The binder covers a patch of helices and loops on its target, a DUF1828 domain-containing protein from the Terrabacteria group. The surface mixes exposed tyrosines and nonpolar side chains with positive and negative charges.

Target sequence: MTIINLMQAYELDKLSKLDFTDGEILHTLQTGDVSVWQEKVPNYEFSETMALYQEGEQIFIDALHGNYSIKYVTLPGIKRLLYIRFQLEEGKDYQLLETGIQHLTCDEEVIAKLQHMLSTNWSLAKQVDGTYSIFVK

Starting minibinder, 81 residues: PTKEDVREFIKKLVKKAGLEDKESDALSYLDNHPDLTADQLFDAIRHIMFSSDDDSVMKIYYEQKGELEKLKKLIEEYKAQ

In silico complex, binder last:
């Protein structure tokens, strides 16, 4: 399992939504010029994506497809990740606690992705009511 | 370097970057998580600073990468003692 930082995860999320094929993405990275991506997402320089690609092509492809864990994430990080990647909102889709999250309601596909993405200091557990909690181990 | 040196660097960075609203949370994290490794502490503080839902915060992130590398080094030196 590839381990990345949260800033890399943000960039990869944006990149994955731009409708480029893996081949097109790799070609762009091989040129060293990501301006075609920056034109579509002007707030992002994709320097963290380039750094990840330079670690290894297969590592990068795995991460591009969501096959990664985040090295270390904080509760504000989980909140932002749920919002930007999955459109899940505090008070609507889950309750934010001082130390975690409870009553998370979302598709099982999202839960499966979260299981992979959360750093090892977090536990994701299904509750008896069918909702999920995220809490520090 | 001391924890106070790290605190002062964080204060200067958030003020320069226009992220003063994240200062208290970043400093509290530094103070309340003494058992984190340098890498974990840096990742956490960076994430707190750039936790806004507004994607324009990413422009600030890229502008401050040089200062963030200095902060990372300072935290590494602090934790190495």
């Amino acid at each position: 399992m590839t381990i990345i930082n949260l800033m890399q995860a943000y960039e990869l999320d944006k990149l994955s939504k731009l409708d480029f094929t893996d081949g097109e993405i790799l070609h762009t990275l091989q040129t060293g010029d990501v301006s075609v991506w920056q034109e579509k997402v002007p707030n992002y320089e994709f320097s963290e994506t380039m750094a990840l690609y330079q670690e290894g092509e297969q590592i990068f492809i795995d991460a591009l497809h969501g096959n990664y864990s985040i090295k270390y994430v904080t509760l504000p990080g989980i909140k932002r990740l749920l919002y930007i990647r999955f459109q899940l909102e505090e008070g609507k889709d889950y309750q934010l606690l001082e130390t975690g999250i409870q009553h998370l309601t979302c598709d099982e596909e999202v839960i499966a992705k979260l299981q992979h993405m959360l750093s090892t200091n977090w536990s994701l557990a299904k509750q008896v009511d069918g909702t999920y909690s995220i809490f520090v181990k | 370097p001391t924890k106070e040196d790290v605190r002062e660097f964080i204060k200067k960075l958030v003020k320069k970057a226009g992220l003063e609203d994240k200062e208290s949370d970043a400093l509290s994290y530094l103070d309340n998580h003494p058992d984190l490794t340098a890498d974990q502490l840096f990742d956490a503080i960076r994430h707190i600073m750039f936790s806004s839902d507004d994607d324009s915060v990413m422009k600030i992130y890229y502008e401050q990468k040089g200062e963030l590398e200095k902060l990372k080094k300072l935290i590494e030196e602090y934790k190495a003692q």

All structures and binding effects described here come from computation, and none is measured.

At the start, the binder's third helix lies against target Leu6, Met7, Lys71 and Tyr72. Its fourth helix meets target Met7, Glu11, Lys14, Arg80 and the stretch from Asn43 to Glu48. Each design mutates the best binder so far, called the incumbent, and is compared with it. Mutations carry forward only when a design becomes the incumbent.

What happens on mutating glutamine 40 to phenylalanine?

Prediction: The mutation is predicted to weaken binding. In the third helix, glutamine rests against target Tyr72. The ring keeps that contact and reaches target Lys71, while binder Asp53 leaves target Tyr83. The local contacts do not explain the setback.

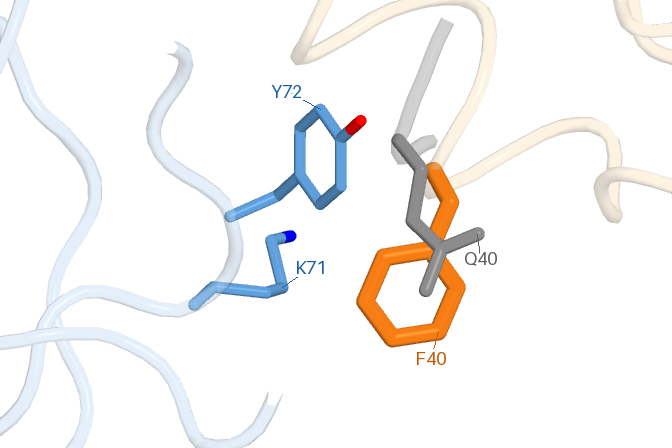
Glutamine 40 to phenylalanine beside target Lys71 and Tyr72, with the old side chain gray, the new one orange and target residues blue. The close-ups each come from a single predicted structure, whose polar contacts are dashed; the discussion ignores those that don't recur across predictions.

What follows from changing histidine 47 to leucine and tyrosine 62 to arginine?

Prediction: The predicted effect is strongly negative. In the incumbent, binder His47 touches target Leu6, while binder Tyr62 lies against target Tyr44 and Glu45 and hydrogen-bonds to Glu11 and the Glu45 backbone. The mutant cannot be placed reliably on the target, so its contacts are unknown and neither mutation can be singled out.

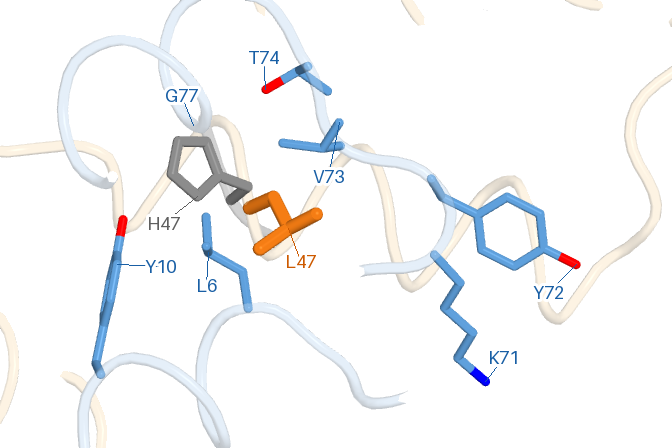
Histidine 47 to leucine, with target Leu6, Tyr72, Val73 and Thr74.

How does alanine 44 to glutamate fare?

Prediction: It is predicted to impair binding. This third-helix position keeps touching target Tyr72, reaches Thr74 and hydrogen-bonds to the Val73 backbone. However, binder Tyr29 loses its hydrogen bond to target Tyr72, and binder Asp43 its salt bridge to target Lys71. A larger, charged side chain may unsettle its neighbors.

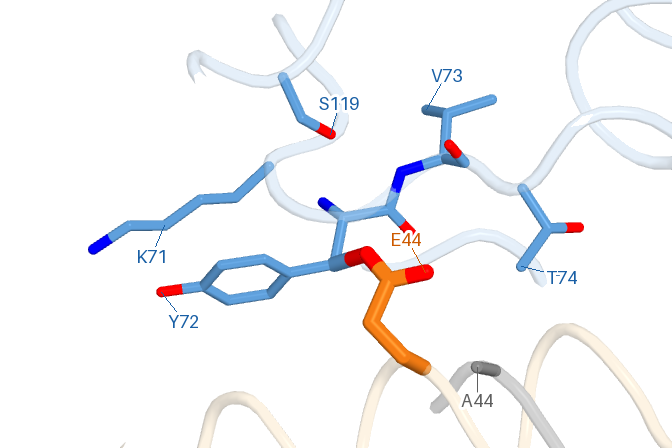
Alanine 44 to glutamate near target Tyr72, Val73 and Thr74.

What does tyrosine 62 to glutamate do?

Prediction: Binding is predicted to weaken. This fourth-helix position gains a hydrogen bond to target Ser47 but gives up the tyrosine's hydrogen bonds and its contact with target Tyr44. The new negative charge sits near target Glu11 and Glu45, so repulsion probably compounds the loss of the ring.

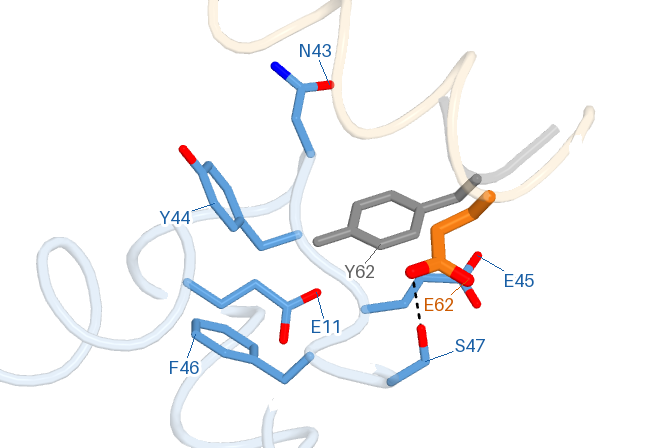
Tyrosine 62 to glutamate among target Glu11, Tyr44, Glu45 and Ser47.

What about leucine 36 to valine with aspartate 39 to arginine?

Prediction: The predicted effect is negative. Binder Leu36, in a loop, leans on target Tyr72, and binder Asp39 pairs with target Lys71. Neither replacement holds a steady contact, and binder Asp43 also loses its bridge to that lysine. Shorter reach and reversed charge could both contribute.

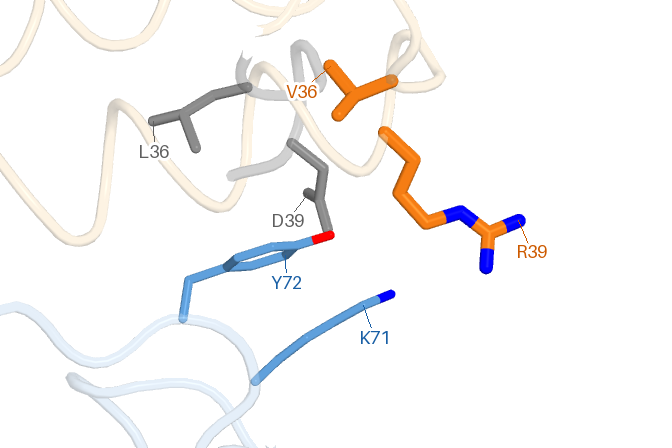
Leucine 36 to valine and aspartate 39 to arginine, with target Lys71 and Tyr72.

How does the binder respond to glutamine 40 to valine plus histidine 47 to methionine?

Prediction: The pair is predicted to weaken binding greatly. Binder Val40 still touches target Tyr72, and binder Met47 adds target Tyr72, Val73 and Thr74 to the existing Leu6 contact, although binder Leu36 comes away from the target. These contacts hardly account for so large a decline.

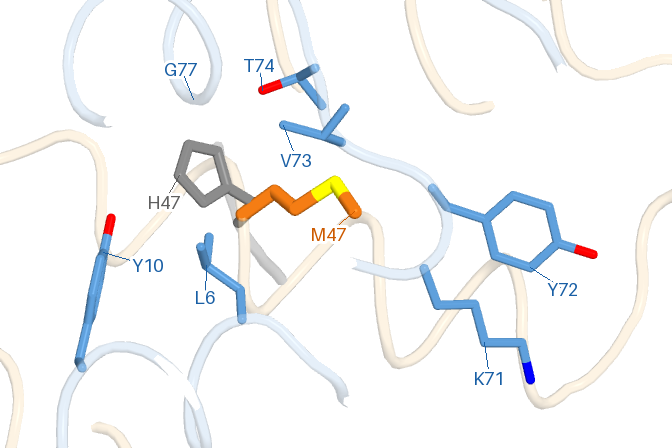
Histidine 47 to methionine beside target Leu6, Tyr72, Val73 and Thr74.

What comes of arginine 46 to tyrosine?

Prediction: The mutation is predicted to strengthen binding, and this design becomes the incumbent. Both side chains reach from the third helix to target Met7, but binder Phe50 now joins in. An aromatic ring plausibly gives the nonpolar methionine a better surface than a flexible, charged arginine does.

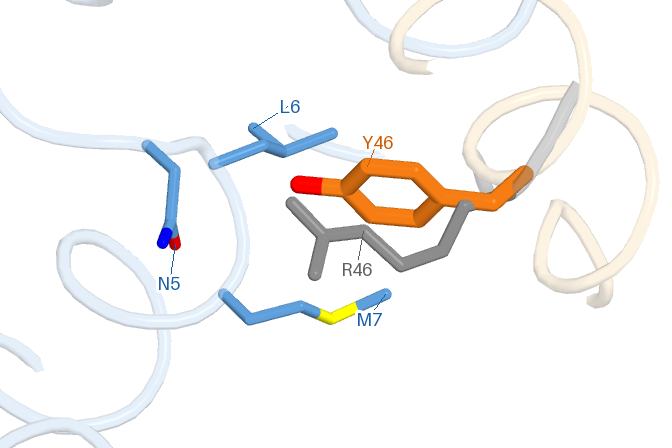
Arginine 46 to tyrosine beside target Asn5, Leu6 and Met7.

How does methionine 58 to glutamine affect binding?

Prediction: It is predicted to impair binding. In the fourth helix, methionine nestles against target Met7 and Tyr44. Glutamine keeps the tyrosine contact and hydrogen-bonds to target Arg80, but loses Met7. The polar bond seems a poor exchange for nonpolar packing.

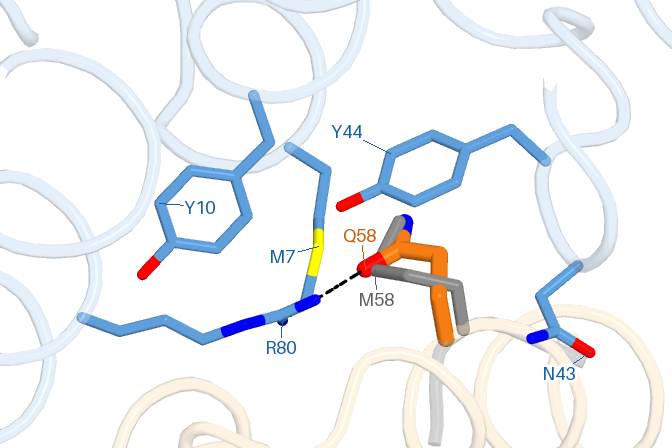
Methionine 58 to glutamine among target Met7, Tyr44 and Arg80.

What if tyrosine 46 to leucine accompanies tyrosine 61 to methionine?

Prediction: The predicted effect is negative. Both replacements still touch target Met7, but binder Phe50 no longer does. Target Glu48 loses its packing and hydrogen bond with binder Tyr61, along with its salt bridge to binder Lys65. Either missing ring could be responsible.

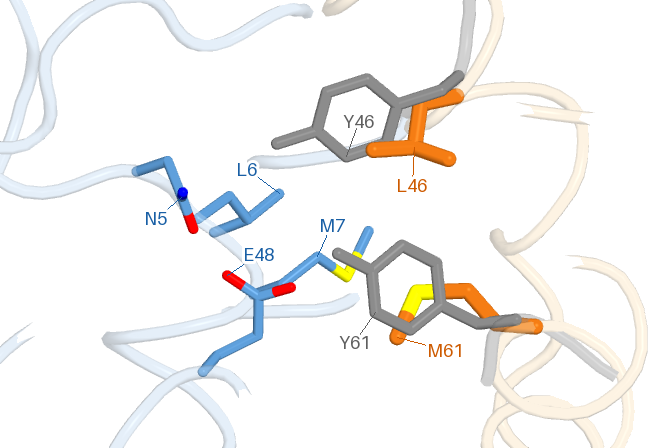
Tyrosine 46 to leucine and tyrosine 61 to methionine, with target Met7 and Glu48.

What results from aspartate 43 to asparagine with tyrosine 62 to histidine?

Prediction: Binding is predicted to weaken sharply. Neutral Asn43 on the binder only grazes target Lys71 and Tyr72, forfeiting the salt bridge. Binder His62 touches target Glu45 but lacks the tyrosine's hydrogen bonds and its contact with target Tyr44. The cost cannot be divided between the mutations.

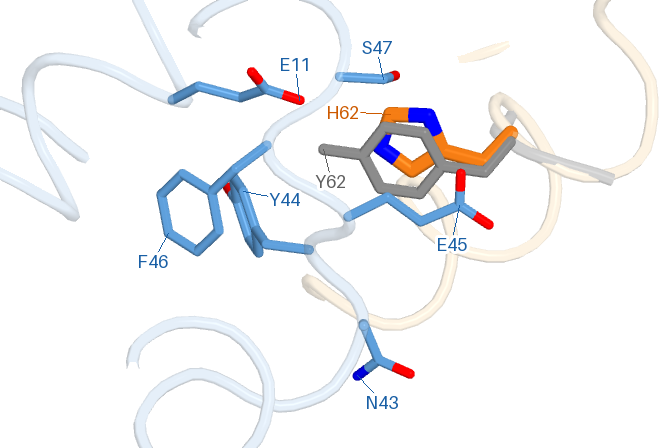
Tyrosine 62 to histidine near target Glu11, Tyr44 and Glu45.

How do serine 51 to isoleucine and tyrosine 62 to aspartate fare together?

Prediction: They are predicted to impair binding severely. Binder loop position 51 trades target Pro76 for Leu6 and Arg80. Binder Asp62 loses the tyrosine's hydrogen bonds and brings like charge near target Glu45. This echoes the earlier glutamate, though the isoleucine may share the blame.

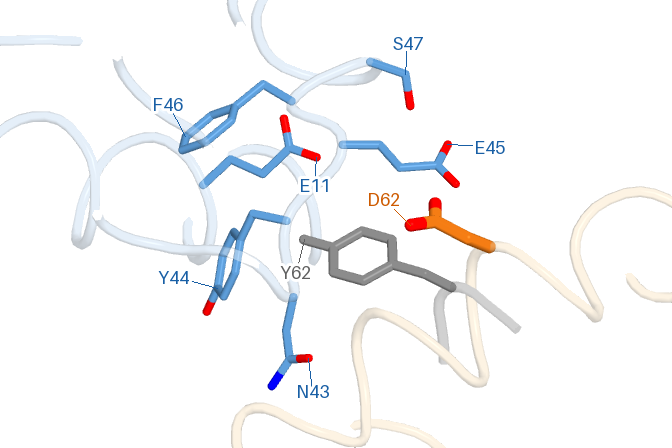
Tyrosine 62 to aspartate near target Glu11, Tyr44 and Glu45.

What is the effect of glutamine 40 to valine with serine 56 to histidine?

Prediction: The predicted effect is strongly negative. Binder position 40 still meets target Tyr72, and position 56, in the fourth helix, still only brushes target Asn43. The harm may be indirect, since binder Asp43 loses its bridge to target Lys71 and binder Lys59 leaves target Asn43.

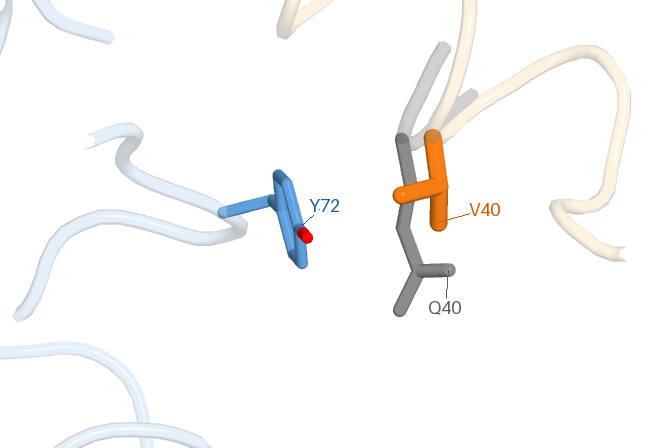
Glutamine 40 to valine beside target Tyr72.

What happens with aspartate 39 to leucine and aspartate 55 to threonine?

Prediction: This design is predicted to weaken binding greatly. Binder Asp55, in the fourth helix, bridges target Lys14 and Arg80 and hydrogen-bonds to Tyr44, whereas threonine merely skims target Asn43. Binder Leu39 touches target Tyr72 in place of the bridge to Lys71. Both mutations remove acids facing positive charges, a likely source of the loss.

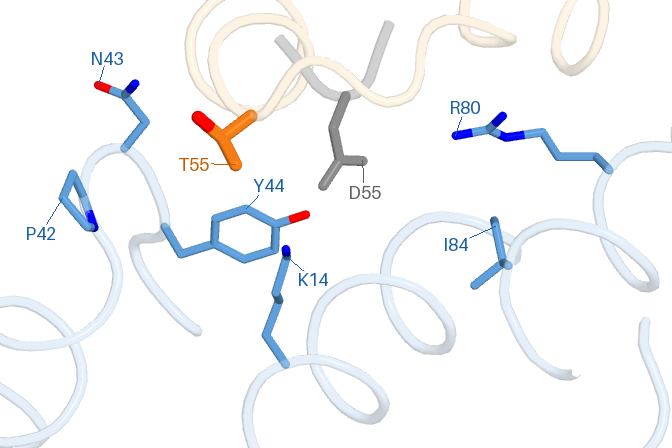
Aspartate 55 to threonine among target Lys14, Asn43, Tyr44 and Arg80.

What does aspartate 54 to lysine do?

Prediction: It is predicted to impair binding severely. This loop position goes from grazing target Arg80 to bonding with it through the binder backbone. Elsewhere, binder Tyr29, Asp43 and Asp53 lose their polar links to target Tyr72, Lys71 and Lys79, respectively. Reversing a charge near this basic patch may shift the whole binder.

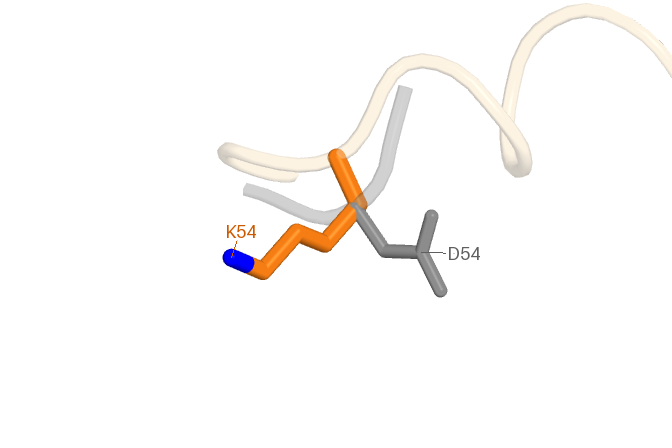
Aspartate 54 to lysine, with no target residue close enough to draw.

What about glutamine 40 to isoleucine with tyrosine 46 to serine?

Prediction: Binding is predicted to weaken. Binder Ile40 keeps target Tyr72 and adds Lys71, while the small Ser46 of the binder scarcely reaches target Met7. Uncovering the methionine is a plausible cost, but neither mutation is tested alone.

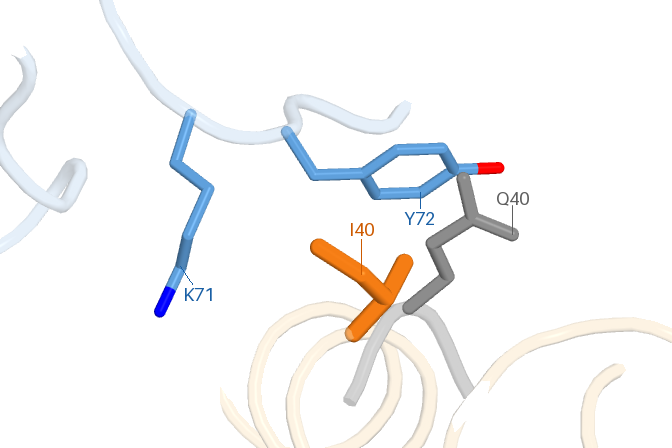
Glutamine 40 to isoleucine beside target Lys71 and Tyr72.

How does aspartate 43 to phenylalanine fare?

Prediction: The predicted effect is large and negative. The aspartate pairs with target Lys71 and touches Tyr72. The ring instead lies against target Asn5 and Lys71, and binder Asp53 loses target Lys79 and Tyr83. Packing against the lysine apparently cannot replace matching its charge.

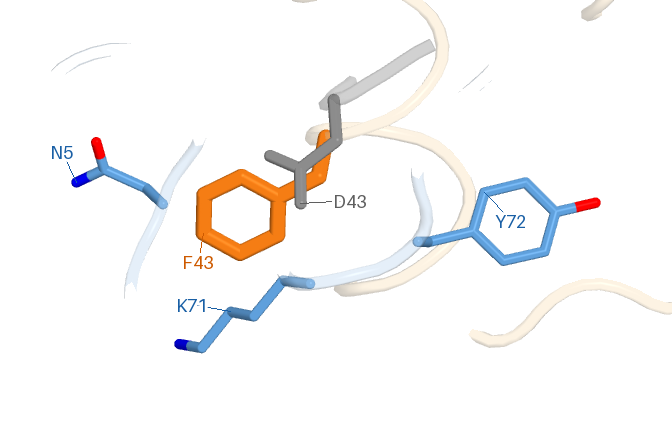
Aspartate 43 to phenylalanine near target Asn5, Lys71 and Tyr72.

What follows from histidine 47 to glutamine with aspartate 53 to glutamate?

Prediction: The pair is predicted to improve binding and joins Tyr46 in a new incumbent. Binder Gln47 keeps target Leu6, adds Val73, and hydrogen-bonds to the backbone of Tyr72 and Thr74 and to the Thr74 side chain. Binder Glu53, in a loop, preserves the bridge to target Lys79 and the contact with Tyr83. An amide can both donate and accept hydrogen bonds, which may suit this target loop, but the gain belongs to the pair.

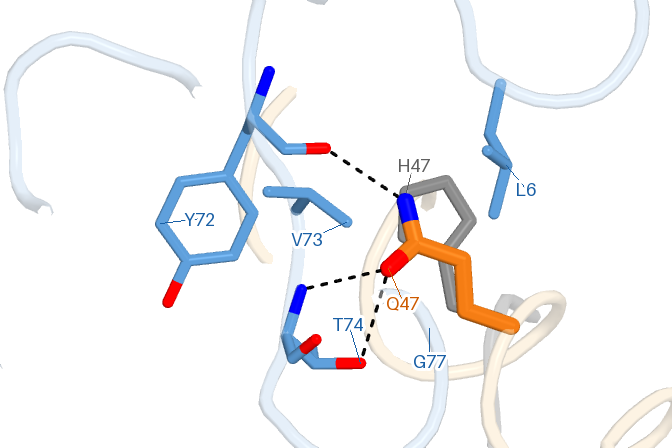
Histidine 47 to glutamine beside target Leu6, Tyr72, Val73 and Thr74.

What comes of serine 56 to histidine with tyrosine 61 to leucine?

Prediction: The design is predicted to weaken binding. Binder position 56 stays at the fringe of target Asn43. Binder Leu61 keeps target Met7 but loses the tyrosine's packing and hydrogen bond with target Glu48, a possible cause that this pair does not isolate.

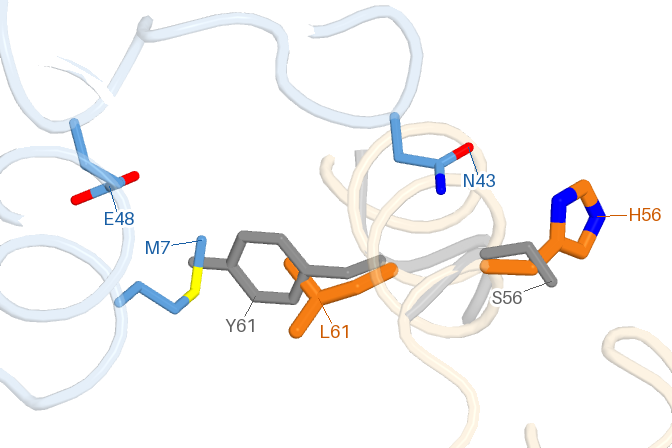
Serine 56 to histidine and tyrosine 61 to leucine, with target Met7, Asn43 and Glu48.

How does alanine 44 to aspartate affect binding?

Prediction: The predicted effect is negative. Alanine lightly brushes target Tyr72 and Thr74, while aspartate presses against Thr74. Binder Tyr29 loses its hold on both, and binder Asp39 replaces Leu36 against target Tyr72. As with glutamate, a larger acid here seems to disrupt nearby contacts.

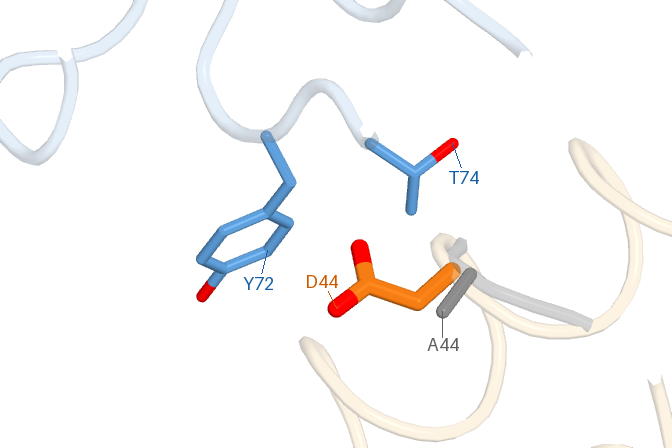
Alanine 44 to aspartate beside target Tyr72 and Thr74.

The best design overall carries arginine 46 to tyrosine, histidine 47 to glutamine and aspartate 53 to glutamate. It is predicted to bind far better than the starting design, and its interface is modelled with confidence.

Final sequence: PTKEDVREFIKKLVKKAGLEDKESDALSYLDNHPDLTADQLFDAIYQIMFSSEDDSVMKIYYEQKGELEKLKKLIEEYKAQ

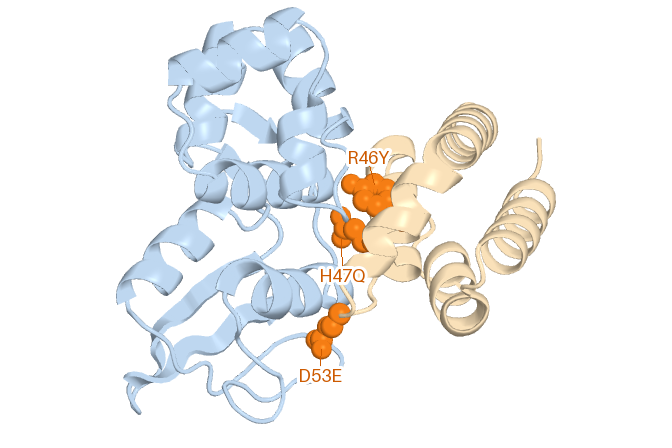
The final complex, with the target pale blue, the binder pale orange and the side chains that differ from the start as orange spheres.

Against this target, the predictions favor acids facing the positive charges: binder Asp39 and Asp43 at target Lys71, binder Glu53 at target Lys79, and binder Asp55 at target Lys14 and Arg80. Around target Met7 they favor aromatic or nonpolar side chains, supplied by binder Tyr46, Met58 and Tyr61. They also favor residues that both pack and hydrogen-bond: binder Tyr61 at target Glu48, binder Tyr62 at target Glu11, Tyr44 and Glu45, and binder Gln47 and Tyr29 along the target loop from Tyr72 to Thr74.

On the binder, the predictions support keeping Ala44 and Gln40, and disfavor acids at positions 44 and 62, lysine at 54, glutamine at 58 and the loss of salt-bridging aspartates. Extra nonpolar contact near target Lys71 and Tyr72 brings no predicted gain in these designs, which suggests that this loop is better met with matching charges and hydrogen bonds.